The target is a bacterial 4'-phosphopantetheinyl transferase domain-containing protein.

Target sequence: MPGKERTEALSRLARECVAASALKSNLAVGAFETDESGAPLPSNGVFWSLSHKPEYVAGVASAKEVGIDLERLKPVSHALFRRIVDETEALCFPGRDRTHIFFRVFTAKEAVLKKTGVGMRGLSKVKIQEVWDDRNLLVRYLDKKYQIEHFYFDGYLASVTKENLDIEWHFR

Starting minibinder sequence: LPFIPAERRGLRRLREGRERRRAARGGEALPLLHVYLARVPPTTPEARRDAERLLNESEEEFLRRTGL

The two are predicted to dock like this:
């Protein structure tokens, strides 16, 4: 398990990314408070989401609910794949390998669950509806549709929810 | 703050894709959502071990970490 001090340091750096996002959008994010389960609480009407891994952190702030998830791509067994991607969903990704499909789907579903505030119990109800290209897909959850944009970098994949917005990605 | 050329090219391609989608919408611009990323170099032995652990993460460890 990662050390508590290391995890707290990554979280602080991710919150700096959230703050940069808020500033860029002219949003006044206040305190970065979380509920008892660690989920972000809106601040001054500003919603935020973050994700981190040992080598990268990501953060976003918005006037609307938002979710972001970050993972490093790695080989995935068929068993793990089937836990996340059903047969119908897999058909949306012709010509793609199992690892690519898995992480696009997993991070997209996680981003939607973070946006909606539903924990992993909702995962089975989050389904890929359409794949538009290598960077964009549509997710269906509880009769609502969520657009997801990906950014691939350095063996990682980030997915962010977008609703009637375009995404500008930044490295700070 | 080092910003490597591959990451800059990736950002350019994303911008070009956004402009194509805007054109497909008849030129209508959408408001922007700004997403920030930062690299955290593994400069200590502990940080290097953490990065290596994620690279070598077992599926059992992945399930525990993610809650699947």
């Amino acid at each position: 398990m990662p050390g508590k001090e290391r995890t707290e340091a990554l979280s602080r750096l991710a919150r700096e990314c959230v703050a940069a996002s808020a500033l860029k959008s002219n949003l006044a994010v206040g305190a970065f408070e979380t509920d008892e389960s660690g989920a972000p609480l809106p601040s001054n009407g500003v919603f935020w989401s973050l994700s981190h891994k040992p080598e990268y952190v990501a953060g976003v702030a918005s006037a609307k609910e938002v979710g972001i998830d970050l993972e490093r791509l790695k080989p995935v067994s068929h068993a793990l794949f089937r836990r996340i991607v059903d047969e119908t969903e897999a058909l949306c990704f012709p010509g793609r390998d199992r690892t690519h499909i898995f992480f696009r789907v997993f991070t997209a579903k996680e981003a939607v669950l973070k946006k909606t505030g539903v924990g992993m119990r909702g995962l089975s109800k989050v389904k890929i509806q359409e794949v538009w290209d290598d960077r964009n897909l549509l997710v269906r959850y509880l009769d609502k549709k969520y657009q997801i944009e990906h950014f691939y970098f350095d063996g990682y994949l980030a997915s962010v929810t977008k609703e009637n917005l375009d995404i500008e990605w930044h490295f700070r | 703050l080092p910003f490597i050329p591959a990451e800059r090219r990736g950002l350019r391609r994303l911008r070009e894709g956004r402009e194509r989608r805007r054109a497909a919408r008849g030129g209508e611009a959408l408001p922007l959502l700004h997403v920030y990323l930062a690299r955290v170099p593994p400069t200590t032995p502990e940080a290097r071990r953490d990065a290596e652990r994620l690279l070598n993460e077992s599926e059992e460890e992945f399930l525990r970490r993610t809650g699947l």

Every structure and binding outcome described here comes from computation rather than experiment.

## Step 1: Phe62Tyr

Phe62, in the binder's third helix, sits against the target's Leu80, Phe102, Phe103 and Phe106. Replacing it with tyrosine is predicted to impair binding, so the starting sequence remains the working design. Tyr62 touches target Lys74 and Leu80 but none of the three phenylalanines, suggesting that this oily patch accommodates a hydroxyl poorly.

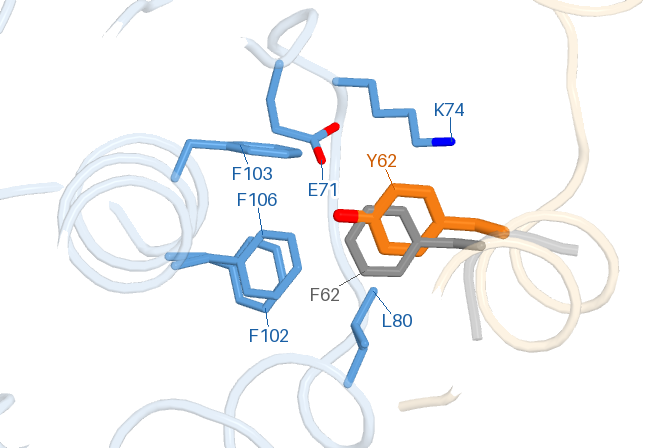
Phe62Tyr, with the old side chain gray, the new one orange and target residues blue, including Leu80, Phe102, Phe103 and Phe106. The close-ups each come from a single predicted structure, whose polar contacts are dashed; the text counts only contacts that most of the models share.

## Step 2: Asp50Glu

Asp50Glu lengthens an acidic side chain in the binder's second helix that rests on target Pro54. The modelled grip neither tightens nor loosens, and Asp50 stays. The glutamate touches target Gly3 and Arg6 instead, apparently an even trade.

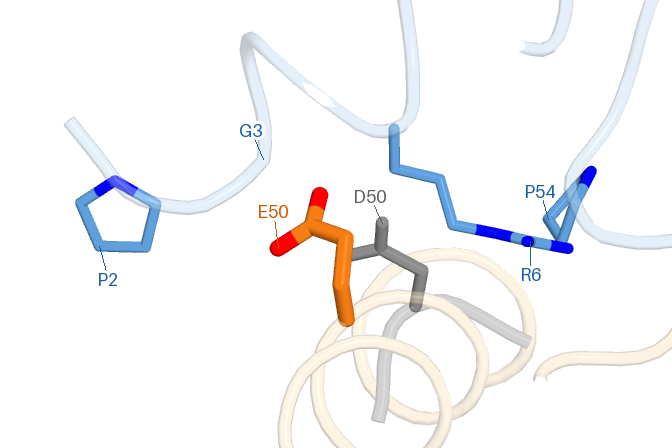
Asp50Glu beside target Pro2, Gly3, Arg6 and Pro54.

## Step 3: Val40Leu

Val40, in the loop after the binder's strand, contacts target Leu10, Leu13 and Val57 and forms a backbone hydrogen bond with Glu55. Introduced here, leucine is neutral for predicted binding and is not kept. It retains the Leu10 and Glu55 contacts while exchanging Leu13 and Val57 for Arg6 and Ala9, so the extra bulk seems to relocate the packing without improving it.

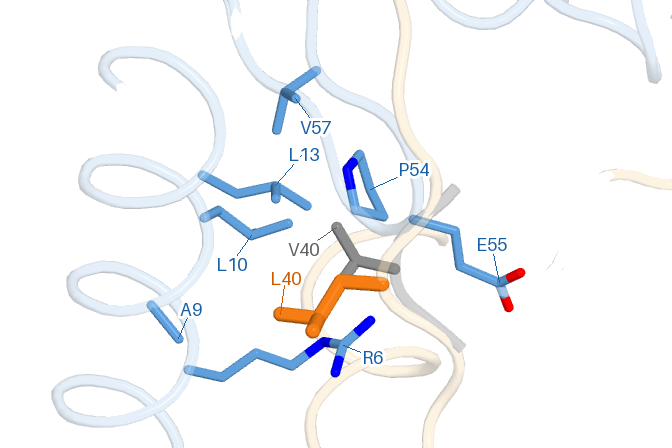
Val40Leu among target Arg6, Ala9, Leu10, Leu13, Glu55 and Val57.

## Step 4: Phe3Val

Phe3Val shrinks a residue in the binder's opening loop that only grazes target Phe171. The variant's predicted affinity stays about level with the working design, which keeps Phe3. Valine does settle against Phe171, but that contact alone appears to add little.

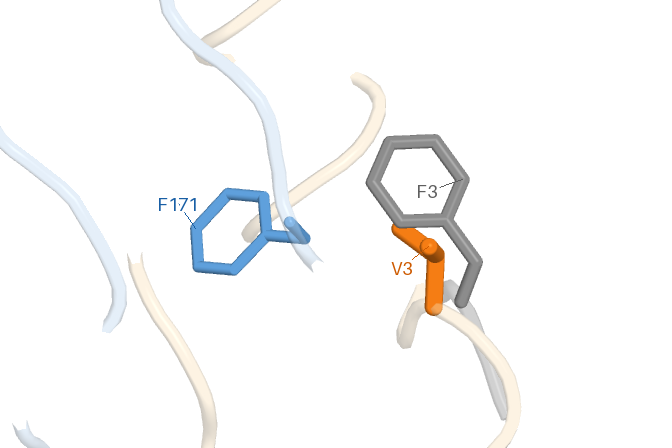
Phe3Val next to target Phe171.

## Step 5: Glu59Leu and Phe62Ile

Both replacements fall in the binder's third helix, where Glu59 hydrogen-bonds to target Ser77 and touches Leu80, and Phe62 meets the target's phenylalanine patch. In this variant, the computed bond with the target is weaker than in the working design, and both are dropped. Leu59 touches only target Lys74, and Ile62 finds no lasting partner. Losing either the hydrogen bonds or the aromatic packing could be responsible.

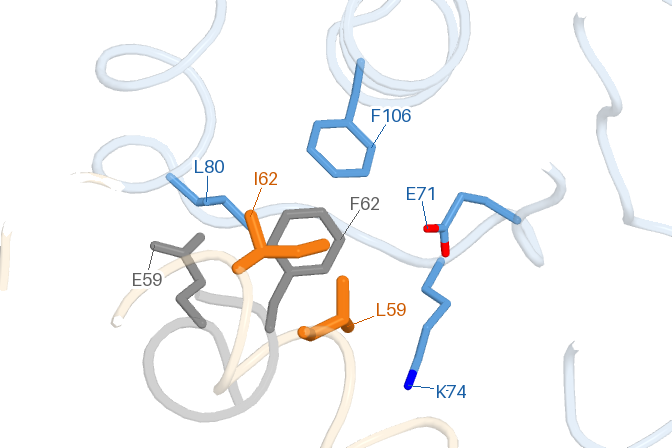
Glu59Leu and Phe62Ile, with the old binder overlaid on the new pose, near target Glu71, Lys74, Leu80 and Phe106.

## Step 6: Pro31Trp

Pro31, just before the binder's strand, leans on target Leu165 and pairs its backbone with Asp166. After Pro31Trp, the modelled interface is plausibly as stable as before, and proline stays. Tryptophan preserves the backbone bond but loses the Leu165 contact, which suggests that the main chain matters more here than the side chain.

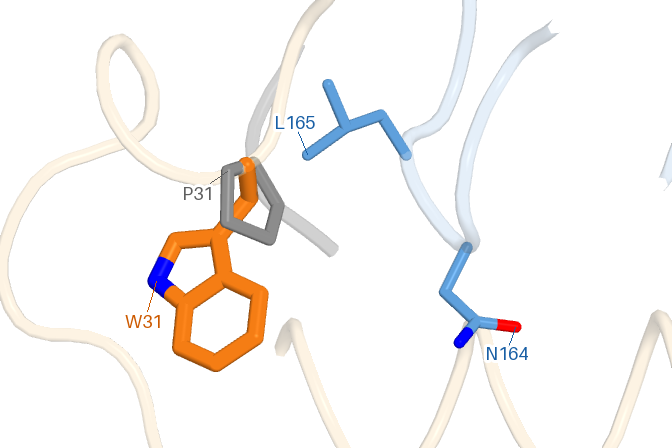
Pro31Trp beside target Asn164 and Leu165.

## Step 7: Glu57Ala

Glu57, between the binder's second and third helices, holds target Lys74 through a salt bridge and a backbone hydrogen bond. Trimming it to alanine impairs predicted binding, so the replacement is discarded. Ala57 makes no persistent contact, and nearby binder Glu59 loses its bond to the backbone of target Ser77. The glutamate probably helps anchor this loop.

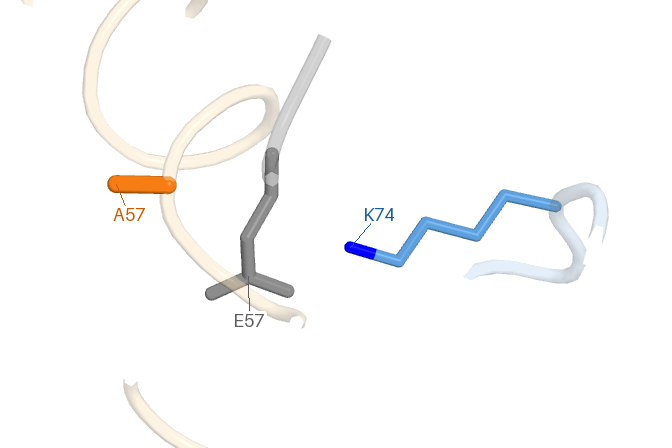
Glu57Ala with target Lys74.

## Step 8: Glu7Gln and Arg18Lys

In the binder's first helix, Glu7 hydrogen-bonds to target Tyr56 and touches Phe171, while Arg18 engages target Asp166, the Ile167 backbone and, by a salt bridge, Glu168. With Glu7Gln and Arg18Lys together, the predicted grip is about unchanged, and neither is adopted. Gln7 keeps both contacts, so they seem not to need a charge. Lys18 keeps only the Ile167 hydrogen bond, at no evident cost to the pair.

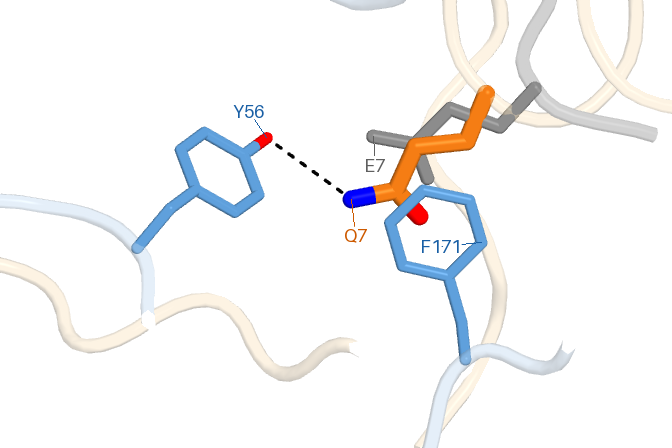
Glu7Gln near target Tyr56 and Phe171.

## Step 9: Pro42His

Pro42, in the loop leading to the binder's second helix, just brushes target Glu55. Histidine at this position is a neutral change for computed binding and is left out. It hydrogen-bonds to the backbone of target Pro54, but binder Val40 slips off target Val57, perhaps offsetting the gain.

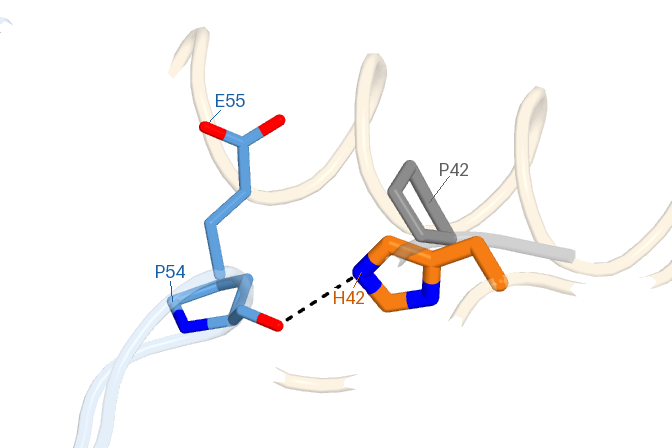
Pro42His beside target Pro54 and Glu55.

## Step 10: Arg65Leu

Arg65, in the binder's third helix, forms a salt bridge with target Glu71 while lying near the positive Lys53. The Arg65Leu variant's affinity is expected to sink below that of the working design, so arginine stays. Leucine has no stable contact with the target, implying that the salt bridge outweighs any repulsion from Lys53.

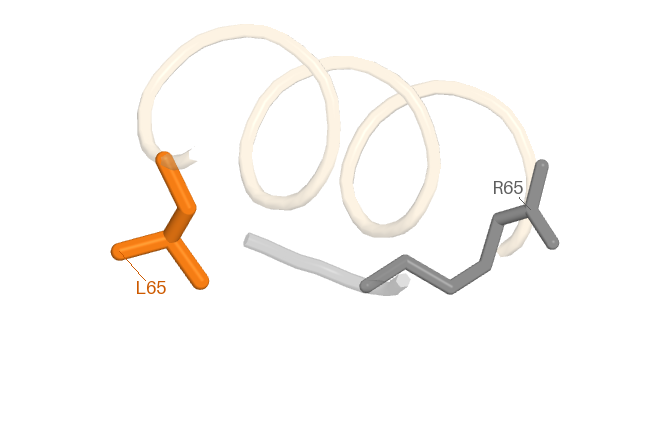
Arg65Leu, with the old binder overlaid on the new pose and no target residue near enough to draw.

## Step 11: Arg13Glu and Glu59Asp

Arg13Glu reverses a charge in the binder's first helix that sits close to target Arg135. Glu59Asp shortens the side chain that meets target Ser77 and Leu80. The predicted bond with the target is stronger, and this variant becomes the working design.

Glu13 now forms a salt bridge with Arg135. Asp59 still hydrogen-bonds to Ser77, though no longer to its backbone, and touches Leu80, as binder Leu63 now does too. Turning repulsion into attraction is a likely explanation, but neither replacement is tested alone.

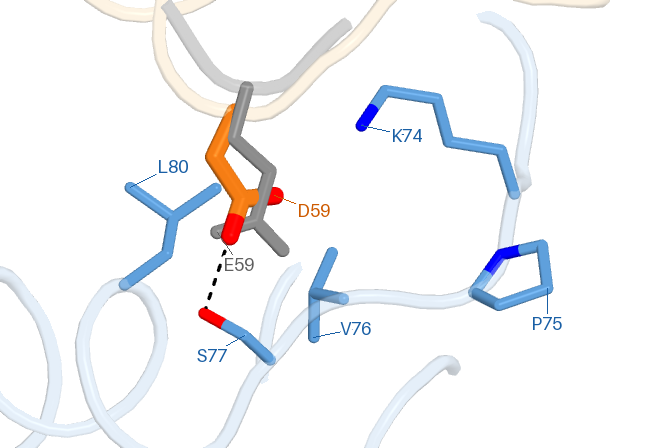
Glu59Asp with target Lys74, Pro75, Val76, Ser77 and Leu80.

## Step 12: Phe3Leu

Phe3Leu returns to the binder's opening loop, where Phe3 now has no consistent target contact. The modelled interface is plausibly more stable, and leucine joins the working design. Leu3 lies against target Phe171, while binder Ala6 and Glu7 gain packing with target Asp154 and Tyr56, respectively. Valine also reaches Phe171 in step 4, without benefit, so leucine's longer shape may seat the neighbouring helix better, although the two are tested in different backgrounds.

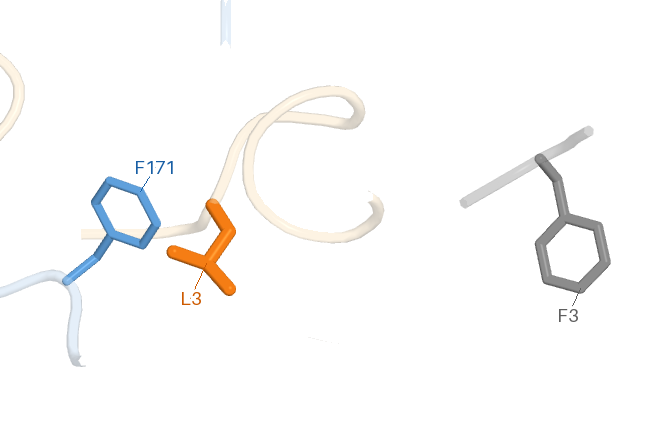
Phe3Leu near target Phe171, with the old binder overlaid on the new pose.

## Step 13: Leu14Ala

Leu14, in the binder's first helix, rests on target Phe151 and Trp169. Cutting it back to alanine improves predicted binding, and the replacement is carried forward. Ala14 touches only Phe151, and binder Leu37 also loses Trp169. The contacts do not explain the gain, though relief of crowding is one possibility.

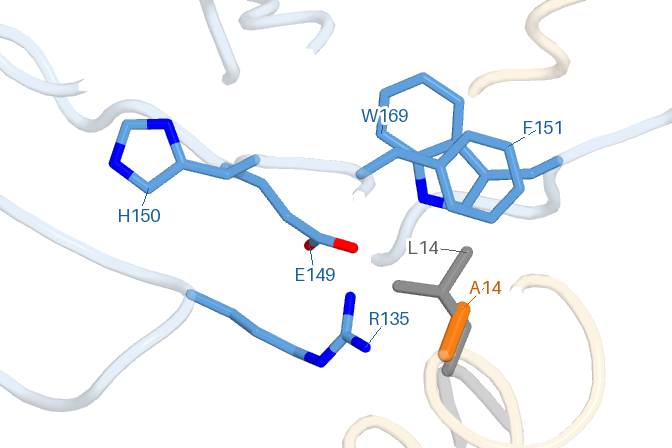
Leu14Ala among target Arg135, Glu149, His150, Phe151 and Trp169.

## Step 14: Asp50Leu

In the working design, Asp50 now forms a salt bridge with target Arg6 as well as touching Pro54. The Asp50Leu variant's computed grip is neither tighter nor looser, so aspartate remains. Leucine lies against both target residues, and its packing may make up for the lost charge pair.

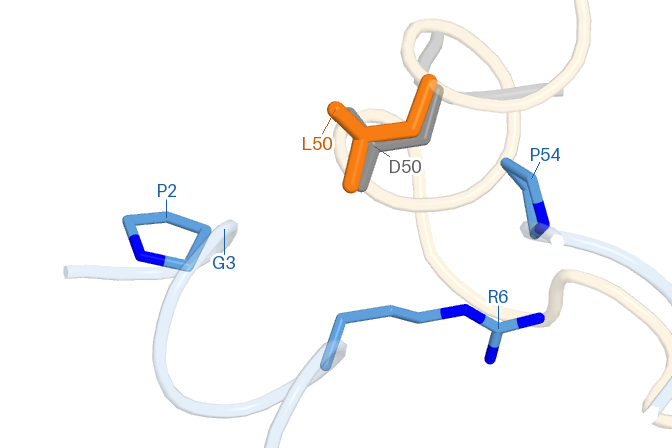
Asp50Leu beside target Pro2, Gly3, Arg6 and Pro54.

## Step 15: Phe62Arg

Phe62Arg puts a charge where the binder's ring contacts target Leu80, Phe102 and Phe106. It is a setback for predicted binding and is not kept. Arg62 leaves the patch to form a salt bridge with target Glu71, close to the like-charged Lys74, and binder Asp50 and Ala51 lose their contacts. As with tyrosine, polar chemistry seems a poor substitute for nonpolar packing here.

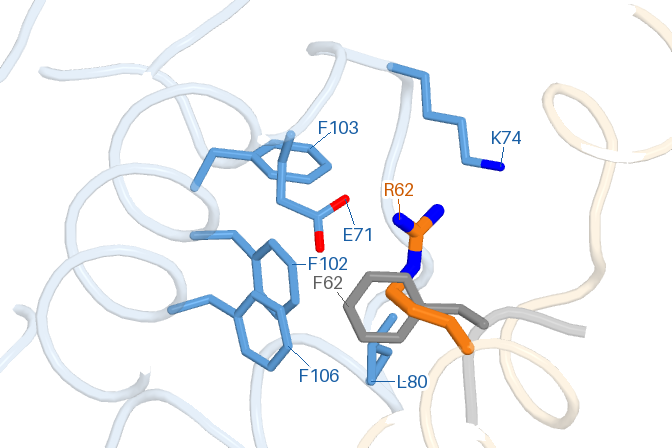
Phe62Arg with target Glu71, Lys74, Leu80, Phe102, Phe103 and Phe106.

## Step 16: Leu33Gly

Leu33, in the binder's strand, touches target Val60 and Leu165 and pairs its backbone with Asp166 and Glu168. The Leu33Gly variant's computed affinity stays roughly level with the working design, which keeps leucine. Glycine gives up the packing but retains the backbone bonds, which may be enough to hold this part of the strand.

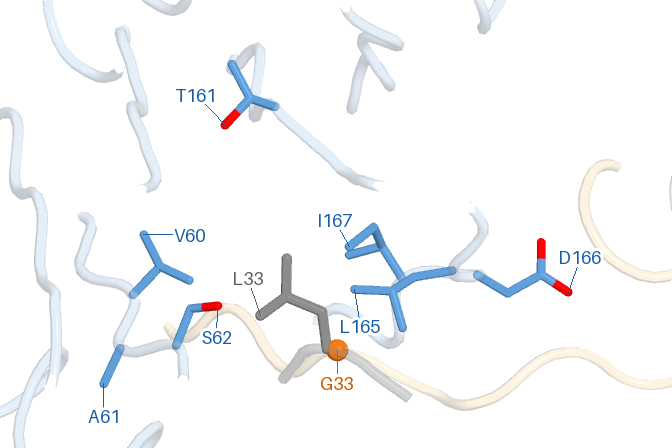
Leu33Gly near target Val60, Ser62, Leu165, Asp166 and Ile167.

## Step 17: Arg21His and His34Arg

Arg21, in the binder's first helix, pairs with target Glu149 near the positive Lys162. His34, in its strand, hydrogen-bonds to target Ser21 and His170 and touches Lys24 and Glu168. With Arg21His and His34Arg, the predicted bond is about as strong as in the working design, and neither is adopted. His21 turns to target Asp133 and Asn136, while Arg34 loses the His170 bond and gains a salt bridge with Glu168. These exchanges may simply balance.

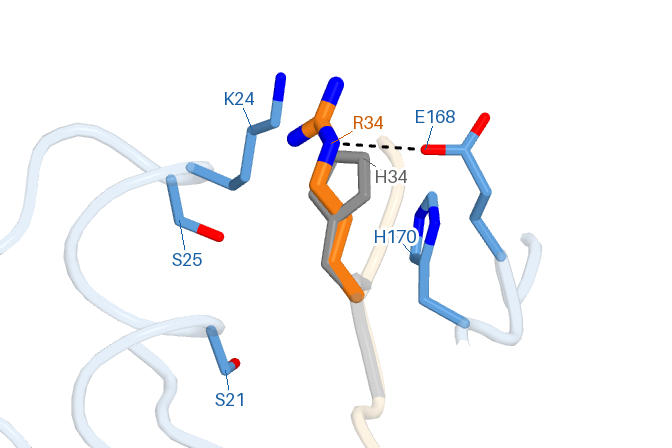
His34Arg among target Ser21, Lys24, Ser25, Glu168 and His170.

## The resulting design

The best design carries Phe3Leu, Arg13Glu, Leu14Ala and Glu59Asp. It is predicted to bind far better than the starting sequence, and its interface is modelled with confidence.

Final sequence: LPLIPAERRGLREAREGRERRRAARGGEALPLLHVYLARVPPTTPEARRDAERLLNESDEEFLRRTGL

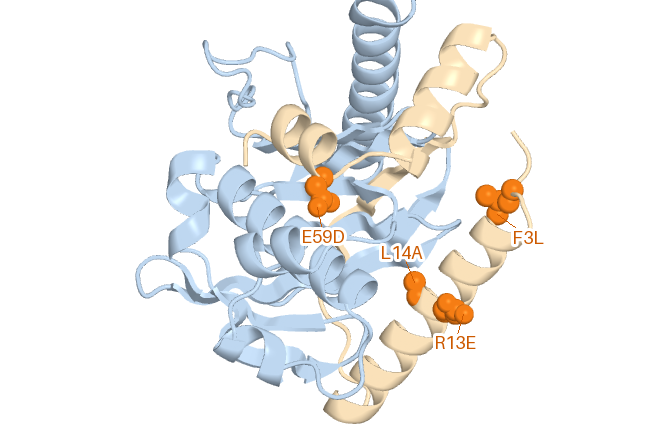
The whole final complex, with the target pale blue, the binder pale orange and side chains that differ from the start as orange spheres.

## What this target wants from a binder

The predictions favor a binder whose residues 31 to 40 form backbone hydrogen bonds with two target segments, Asp166 to Arg172 and Glu55 to Gly59. Binder Val35, Tyr36 and Leu37 add broad packing, though no step tests them. Side chains at binder positions 31, 33, 40, 42 and 50 tolerate the replacements tried.

In and before the binder's first helix, the models prefer leucine at position 3 against target Phe171 and a small alanine at 14 against target Phe151. Glutamate at 13, facing target Arg135, is favored together with aspartate at 59 in the third helix, which hydrogen-bonds to target Ser77.

The binder's C-terminal region is the least forgiving. There the predictions favor glutamate at 57 for target Lys74, phenylalanine at 62 for the patch around target Leu80, Phe102 and Phe106, and arginine at 65 for target Glu71. They argue against putting a hydroxyl or a positive charge at 62, and against exchanging the charged side chains at 57 and 65 for nonpolar ones.